An aspartate carries its negative charge along a helix otherwise rich in methionine and phenylalanine, and it is the most distinctive residue of our site. The site belongs to an HTH tetR-type domain-containing protein from Alphaproteobacteria, possibly a single domain of the full protein.

Here is the target: MQALEEAAPADSPRERILSAARKIFLDGPPEQATMDAVAHQAGMSKKTIYREFKSQVELLGALLFENVADMGAFPPPKQGDDIELELFGVLARMVTHFTSPRSMALARLIISEVRRYPELMNASKPRGFPREMLANWLSSPVVRAKYMIEDADDAAAMLFGMVMQDSGFKLIVVNNATMPQHQIEDRARRAVKIFLRGVQR

And here is the starting binder, an 80-residue design with three helices: SDERFDRVAAAFLKYSAAWDKINAAYDRAEAEGGDFGDFSEEFSRLYADANRLKRELKAVFEKEFGPAITKTMFSMFFGD

The two are predicted to dock like this:
Amino acid sequence: MQALEEAAPADSPRERILSAARKIFLDGPPEQATMDAVAHQAGMSKKTIYREFKSQVELLGALLFENVADMGAFPPPKQGDDIELELFGVLARMVTHFTSPRSMALARLIISEVRRYPELMNASKPRGFPREMLANWLSSPVVRAKYMIEDADDAAAMLFGMVMQDSGFKLIVVNNATMPQHQIEDRARRAVKIFLRGVQR
Amino acid sequence: SDERFDRVAAAFLKYSAAWDKINAAYDRAEAEGGDFGDFSEEFSRLYADANRLKRELKAVFEKEFGPAITKTMFSMFFGD
Repeated sequence: MQALEEAAPADSPRERILSAARKIFLDGPPEQATMDAVAHQAGMSKKTIYREFKSQVELLGALLFENVADMGAFPPPKQGDDIELELFGVLARMVTHFTSPRSMALARLIISEVRRYPELMNASKPRGFPREMLANWLSSPVVRAKYMIEDADDAAAMLFGMVMQDSGFKLIVVNNATMPQHQIEDRARRAVKIFLRGVQR
Repeated sequence: SDERFDRVAAAFLKYSAAWDKINAAYDRAEAEGGDFGDFSEEFSRLYADANRLKRELKAVFEKEFGPAITKTMFSMFFGD
């Protein structure tokens, strides 16, 4: 029997702090992005905040991890699925999520803090988590049965590069810039056609 | 300062232009009926150039801004 997992209480101290931090650091004006503002928004003392997150850096790391998790899962394709259509969907959702204004605001904030707090890279590990999810998807039995993918990690890196191109750098320098949905879809469609043709059995 | 930004900007513009060439090759292939296989040698050369220019951009970026910022940006935007 698969029971529904109980959601963590929305008002737990940790969840209330994360909710407040999203509003203050990601959705609000940058000049108001302080731990004092987070405490005020959460209705908590700073002491309570620091009991849950030892530093602003740890809180930012938790926001980064949450942002990657919010993209959602990439369930492997099942027998009979249109693999070309499924891969298009995976790539488009991945790019849409990581080029969103919230993701870019978080990226700017992490980049601005990492020189002062180099441990942030260790705690948050914003390394190729989406790339790893794509590699696992490409390694699924249904995909491997139909396509000759010798190195799923290398294939994931290629696909990620084809859809992102130079856009991360372009978006990071322009506040509130977005990548148009039709551009995302065009890149994903082209990447799927080129990649799957190159690995056809 | 401004000189540091200028060197990074110059390396970025070369990398961006490599993608312009790749995207133009896509446009030509689609205009000819969408058969990307006929352009496989051209695409291989263009991707190799883009990868080389990305490595050069990373090297310039690291020299000017240090390893922490560089690792962060390239992890986020290229999965490095």

Every structure and outcome we discuss is a model's prediction, and none is a laboratory measurement.

That aspartate is the target's D166. The binder's first helix runs past it and on toward the target's R190, while the third helix lies against a nonpolar surface around the target's A107 and I111. Replacements are always in the binder, and each mutant is built on and compared with the current lead, initially the starting design.

## Mutant 1: A9K

We begin with A9K, in the first helix, where the alanine has no consistent partner on the target. In silico, the mutant is on a par with the current lead, and we leave it aside. The lysine reaches the target's V174, but a few contacts fade elsewhere, including that of binder Y47 with target M162. The added touch apparently brings no net benefit.

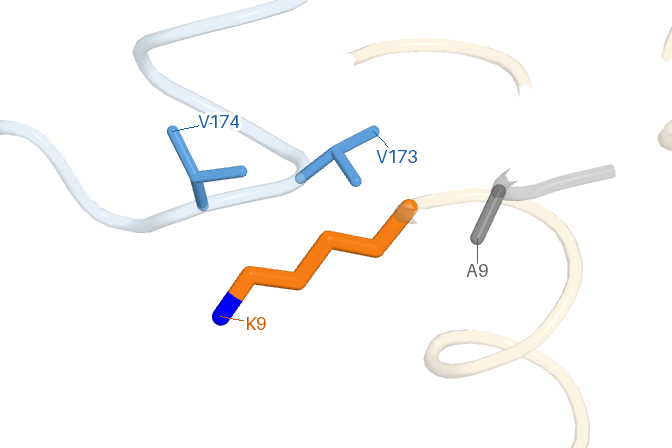
A9K near the target's V173 and V174, with the old side chain gray, the new one orange and target residues blue, as in all the close-ups. Each close-up shows one of several predicted models, with close polar atoms joined by dashes; a bond that most other predictions lack is treated as absent in the text.

## Mutant 2: D27N + A68V + F77K

In the first helix, D27 forms a salt bridge with the target's R190. In the third, A68 touches target V114, and F77 nestles among target M104, A107, G168 and I172. With all three replaced, the modelled interface deteriorates.

The binder shifts position. N27 keeps a hydrogen bond to R190, V68 moves to target M121 and N122, and K77 hydrogen-bonds to target S103 and the backbone of F98. Putting a charge in a greasy pocket is a plausible cost, but so is giving up the salt bridge, and we cannot separate them.

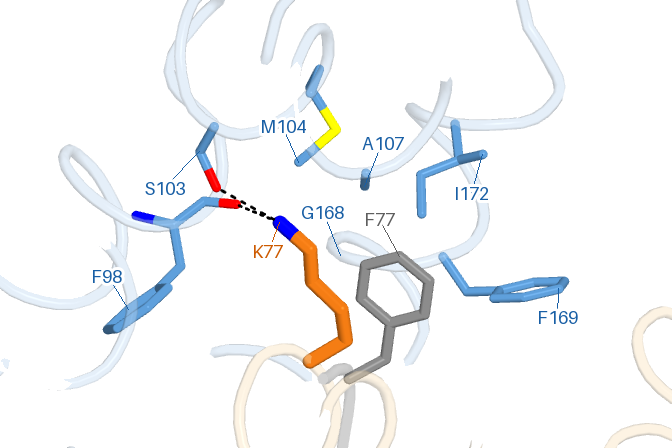
F77K among the target's F98, S103, M104, A107, G168 and I172.

## Mutant 3: W19Y

W19, midway along the first helix, spreads its indole over the target's G161, M162 and Q165. The tyrosine version underperforms in silico. It stays against Q165 and hydrogen-bonds to the backbone of G161, but it loses M162 and the binder moves. Probably the smaller ring covers this patch less well, and one hydrogen bond does not compensate.

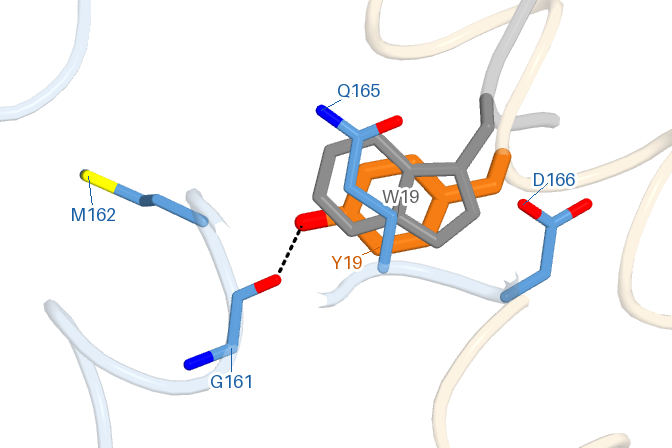
W19Y beside the target's G161, M162, Q165 and D166.

## Mutant 4: Y15R

One helical turn earlier, Y15 leans on the target's D166 and hydrogen-bonds to the backbone of Q165. With arginine here, the modelled interface deteriorates sharply. R15 does form a salt bridge with D166, but the backbone hydrogen bond disappears. A rigid ring seems to suit this spot better than a flexible chain, even one with a complementary charge.

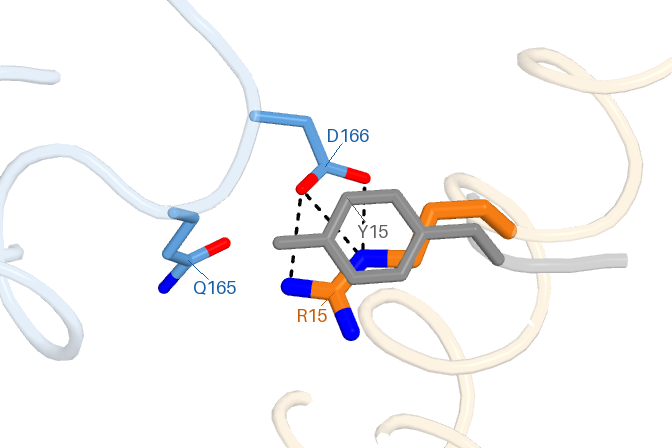
Y15R next to the target's Q165 and D166.

## Mutant 5: N23E + I69V + F78L

N23, in the first helix, hydrogen-bonds to the target's Q165, while I69 and F78, in the third, touch target V114 and F169 respectively. The combination underperforms in silico.

Each new residue keeps the old partner. E23 even adds a salt bridge to target R190, and L78 adds target G168. Binder M73 does lose its contact with F169, but the contacts offer no clear explanation or single culprit.

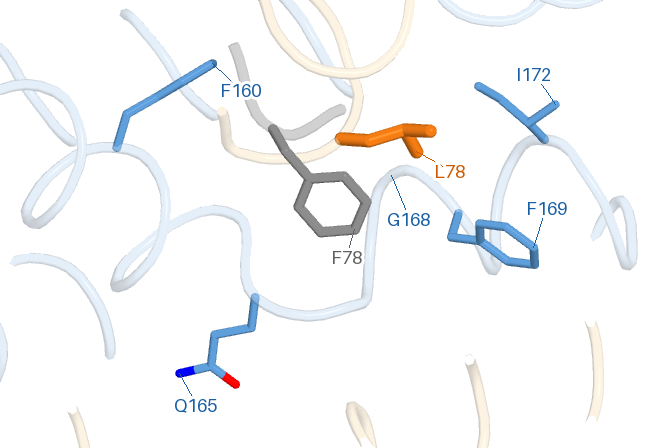
F78L with the target's F160, Q165, G168, F169 and I172.

## Mutant 6: E30L

Near the end of the first helix, E30 makes salt bridges with the target's R189 and R190. Swap it for leucine and the modelled interface deteriorates. L30 only grazes R190, and nothing else changes appreciably, so the lost charge pairing is the likely reason.

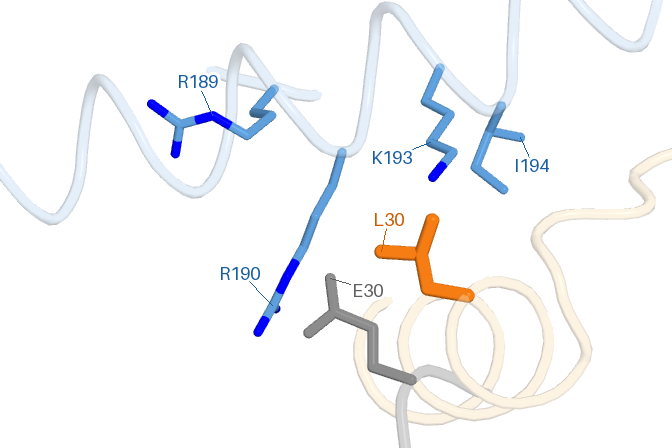
E30L facing the target's R189, R190, K193 and I194.

## Mutant 7: A68F

Now we return to A68, which touches the target's V114 from the start of the third helix, and make it a phenylalanine. The result in silico is essentially a tie, so the current lead stands. The ring finds no stable partner on the target, which suggests that bulk here has little to offer.

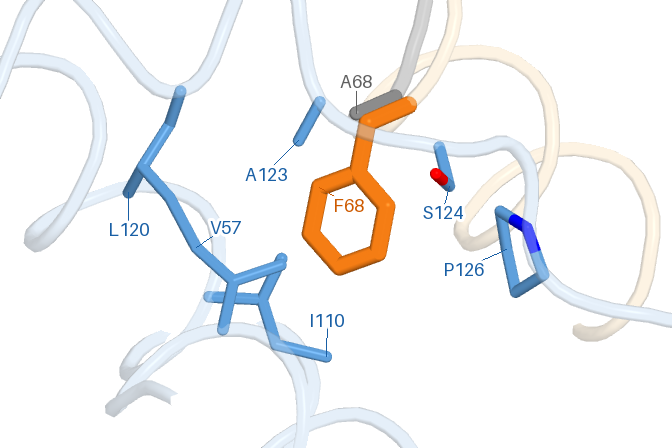
A68F, with the old binder laid onto the new pose, near the target's I110, L120, A123, S124 and P126.

## Mutant 8: T72F

A turn further along the third helix, T72 contacts only the target's M121. The phenylalanine mutant outperforms the current lead in silico and takes its place.

F72 keeps M121 and extends to target A107, I110 and I111, while binder M76 moves from A107 and I110 toward target F98. The ring probably fills a hydrophobic hollow that the small, polar threonine could not. Compare position 68, where the same side chain found nothing to settle against.

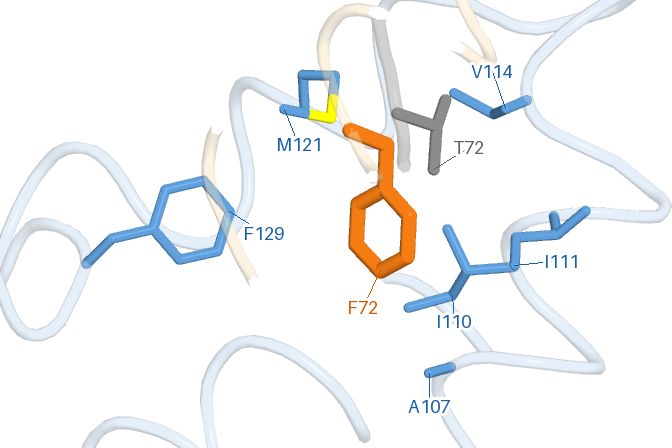
T72F amid the target's A107, I110, I111 and M121.

## Mutant 9: S16Y

With F72 in place, we turn to S16 in the first helix, whose hydroxyl hydrogen-bonds to the target's D166. The tyrosine mutant underperforms badly in silico. Its ring rests against D166 without that bond, and the neighbouring binder Y15 loses its contact with the aspartate. The likely problem is geometry, since tyrosine holds its hydroxyl much further from the backbone.

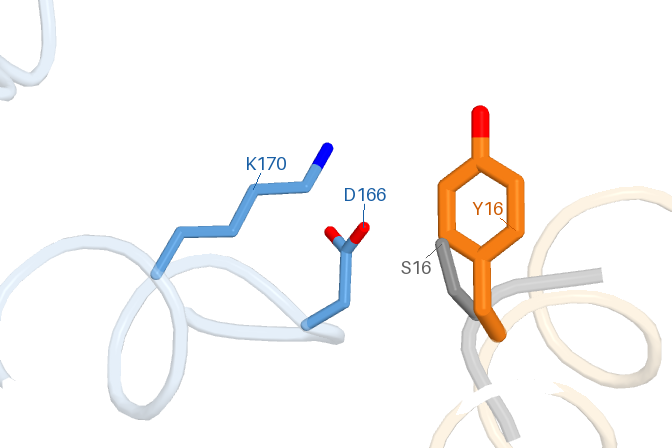
S16Y opposite the target's D166 and K170.

## Mutant 10: A9K + F36Y + M73A

A9 still has no regular partner. F36, in the loop after the first helix, lies against the target's K193 and I194, and M73, in the third helix, touches target I111, F169 and I172. The modelled interface improves, and all three replacements pass into the current lead.

K9 meets target V173, Y36 keeps the phenylalanine's partners, and A73 retains only I111. Meanwhile binder F5 settles onto I111 and I172, and binder R4 hydrogen-bonds to the backbone of target S112. Trimming the methionine may make room for the start of the first helix. A9K was neutral by itself on the starting design, but credit here belongs to the set.

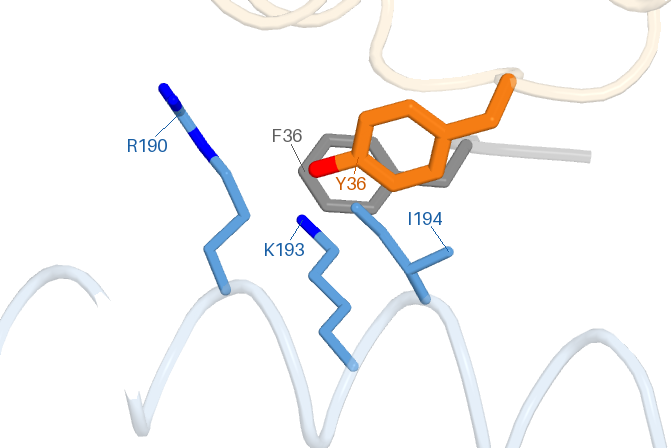
F36Y alongside the target's R190, K193 and I194.

## Mutant 11: S16N + W19N + N23Q

These replacements run along one face of the first helix. S16 hydrogen-bonds to the target's D166, W19 covers target G161 and Q165, and N23 hydrogen-bonds to Q165. The modelled interface deteriorates severely.

The binder shifts, N16 and N19 merely brush D166, and Q23 has no lasting contact. Amides can form hydrogen bonds, but these evidently miss their partners, and the indole's broad surface is gone too. Any of these losses could contribute.

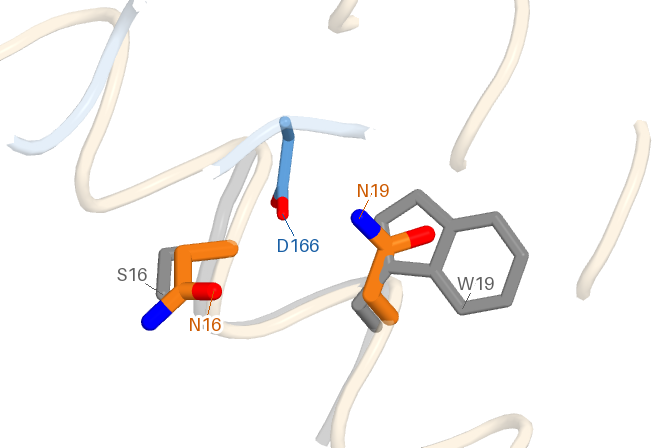
W19N and S16N near the target's D166, with the old binder laid onto the new pose.

## Mutant 12: F78L

Here F78L is tried alone, at the end of the third helix, where the phenylalanine touches the target's F169. The modelled interface holds level, and the current lead keeps its phenylalanine. Leucine maintains the contact, so an aromatic ring seems unnecessary. That points toward the other replacements in mutant 5, although the background has since changed.

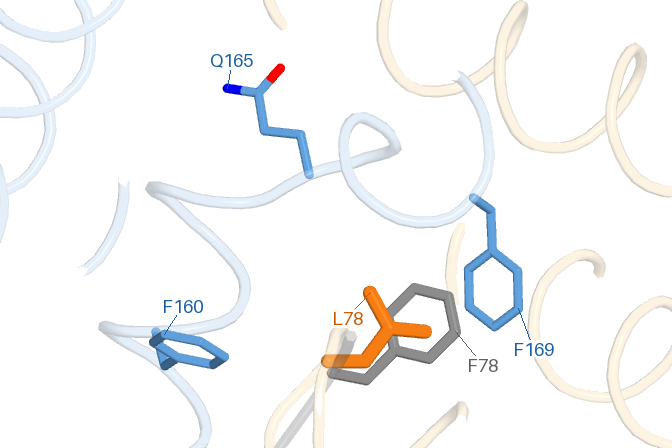
F78L close to the target's F160, Q165 and F169.

## Mutant 13: K14P

K14 sits in the first helix and makes no sustained contact with the target. With proline in its place, the mutant outperforms in silico and becomes the current lead.

P14 does not engage the target either. Elsewhere, binder V8 gains target F169, binder F12 gains target V173 and binder M76 gains target S103, while a few other contacts lapse. Proline usually disturbs a helix, and a small bend might reseat this one, but the contacts do not establish a cause.

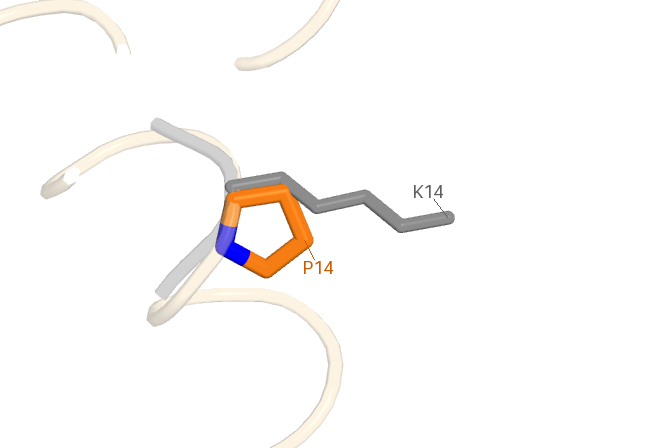
K14P, with no target residue close enough to be drawn.

## Mutant 14: S16R

We come back to S16 and its hydrogen bond with the target's D166, this time substituting arginine. In silico, the mutant underperforms by a wide margin. R16 lies against D166 without forming a salt bridge, and it brings its positive charge close to target K170. Repulsion may add to the damage, but uncharged tyrosine also fared badly, so the shared cause is probably the loss of serine's close-fitting hydrogen bond.

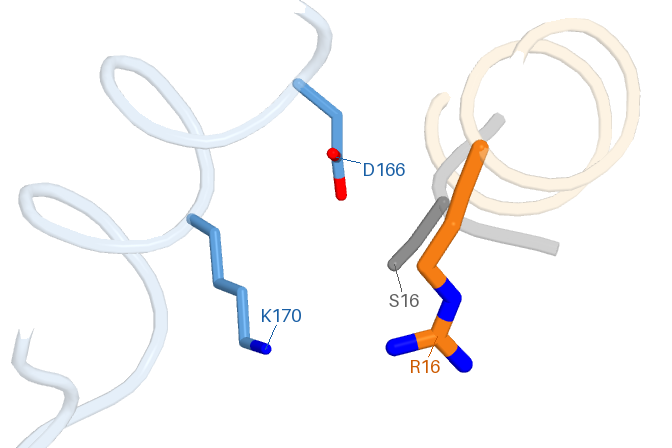
S16R by the target's D166 and K170.

## Mutant 15: F5I + E30S + E64A

In the first helix, F5 rests on the target's I111 and I172, and E30 pairs with target R190. E64, in the second helix, has a backbone hydrogen bond with target R115. Replacing them together makes the modelled interface deteriorate steeply.

I5 loses steady contact, and S30 and A64 hardly reach their arginines. Binder F61 and F65 also come away from I111. Removing the charge at position 30 was already costly in mutant 6, and a loosened hydrophobic cluster may compound that here.

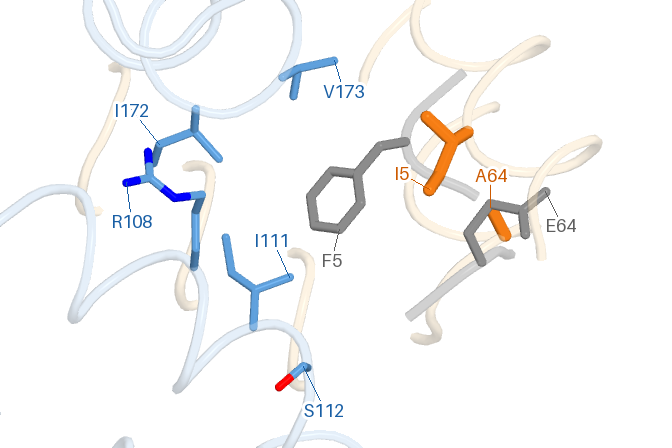
F5I and E64A, with the target's R108, I111, S112, I172 and V173.

## Mutant 16: R4D + Y26E + F61Y

In the first helix, R4 hydrogen-bonds to the backbone of the target's S112, despite sitting near the like-charged target R115, and Y26 lies across target R190 and I194. F61, in the second helix, contacts target I111 and F169. This mutant underperforms in silico.

D4 has no stable partner, E26 gains a salt bridge to R190 but gives up I194, and Y61 scarcely meets I111. The charges look better matched, yet the lost packing and hydrogen bond probably outweigh that, in shares we cannot assign.

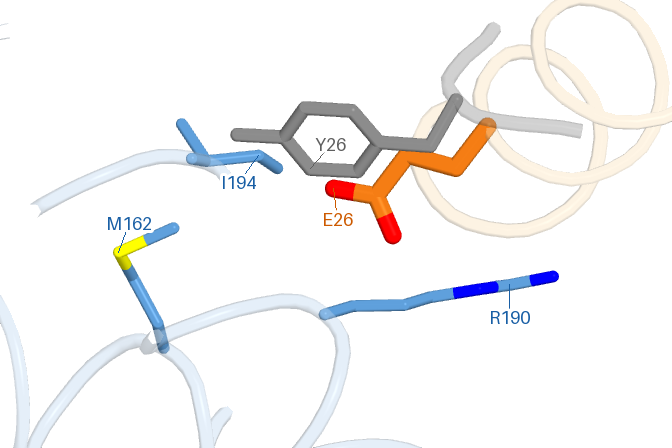
Y26E near the target's M162, R190 and I194.

## Mutant 17: S16W + W19H + G79Q

S16 holds its hydrogen bond to the target's D166, and W19 rests on target Q165. G79, in the binder's tail, makes a backbone hydrogen bond with target R131. The modelled interface deteriorates markedly.

W16 presses against D166 and target K170, while H19 only skims D166 and Q79 only skims target G161. The hydrogen bond from binder N23 to Q165 also goes. The result fits the earlier sensitivity of positions 16 and 19, and tells us little about position 79 alone.

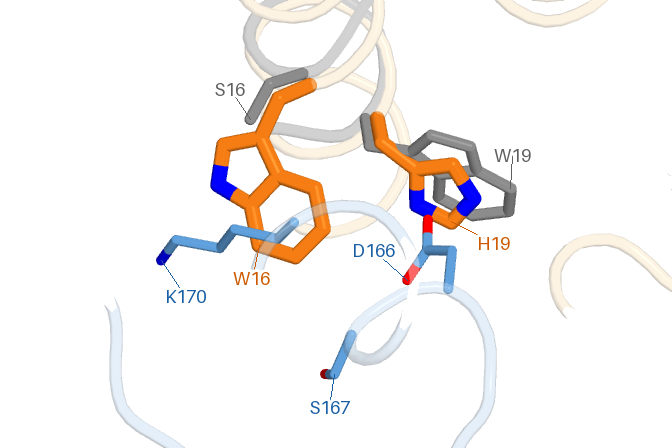
W19H and S16W near the target's D166, S167 and K170, with the old binder laid onto the new pose.

## Mutant 18: F12K

F12, in the first helix, sits among the target's D166, F169, K170, V173 and V174. With lysine there, the mutant underperforms heavily in silico. K12 forms a salt bridge with D166 and still touches F169, but it loses the rest, and the binder shifts. As at position 15, a charge pair with the aspartate seems a poor exchange for a well-seated ring.

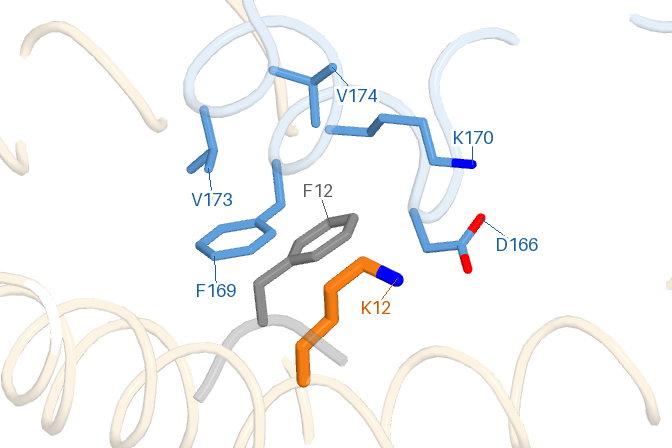
F12K among the target's D166, F169, K170, V173 and V174.

## What this target wants

The best design overall is mutant 13, which carries A9K + K14P + F36Y + T72F + M73A. It far outperforms the starting design in silico, and its interface is predicted with confidence.

Its sequence is: SDERFDRVKAAFLPYSAAWDKINAAYDRAEAEGGDYGDFSEEFSRLYADANRLKRELKAVFEKEFGPAITKFAFSMFFGD

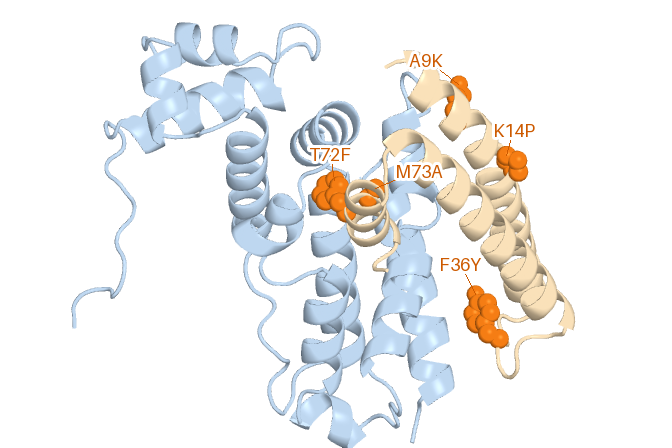
The final complex, with the target pale blue, the binder pale orange and the side chains that differ from the start shown as orange spheres.

Around the target's D166 and Q165, the predictions favor a small hydrogen-bonding serine at binder position 16, framed by the aromatic F12, Y15 and W19. At the target's R190, they favor an acidic side chain at binder position 30.

On the nonpolar surface around the target's A107, I110, I111 and M121, they favor a large hydrophobic ring at binder position 72. Binder F5, F61 and F77 extend that packing toward target F169 and I172, though they were only replaced in combinations. Positions 68 and 78 look more tolerant. K9, Y36 and A73 are supported as a group, and P14 helps for reasons that remain unclear.

The predictions argue against enlarging S16, shrinking W19, removing the charge of E30, or trading an aromatic ring for a salt bridge to D166. They favor a binder that covers the target's hydrophobic surface and meets the aspartate with a short hydroxyl side chain.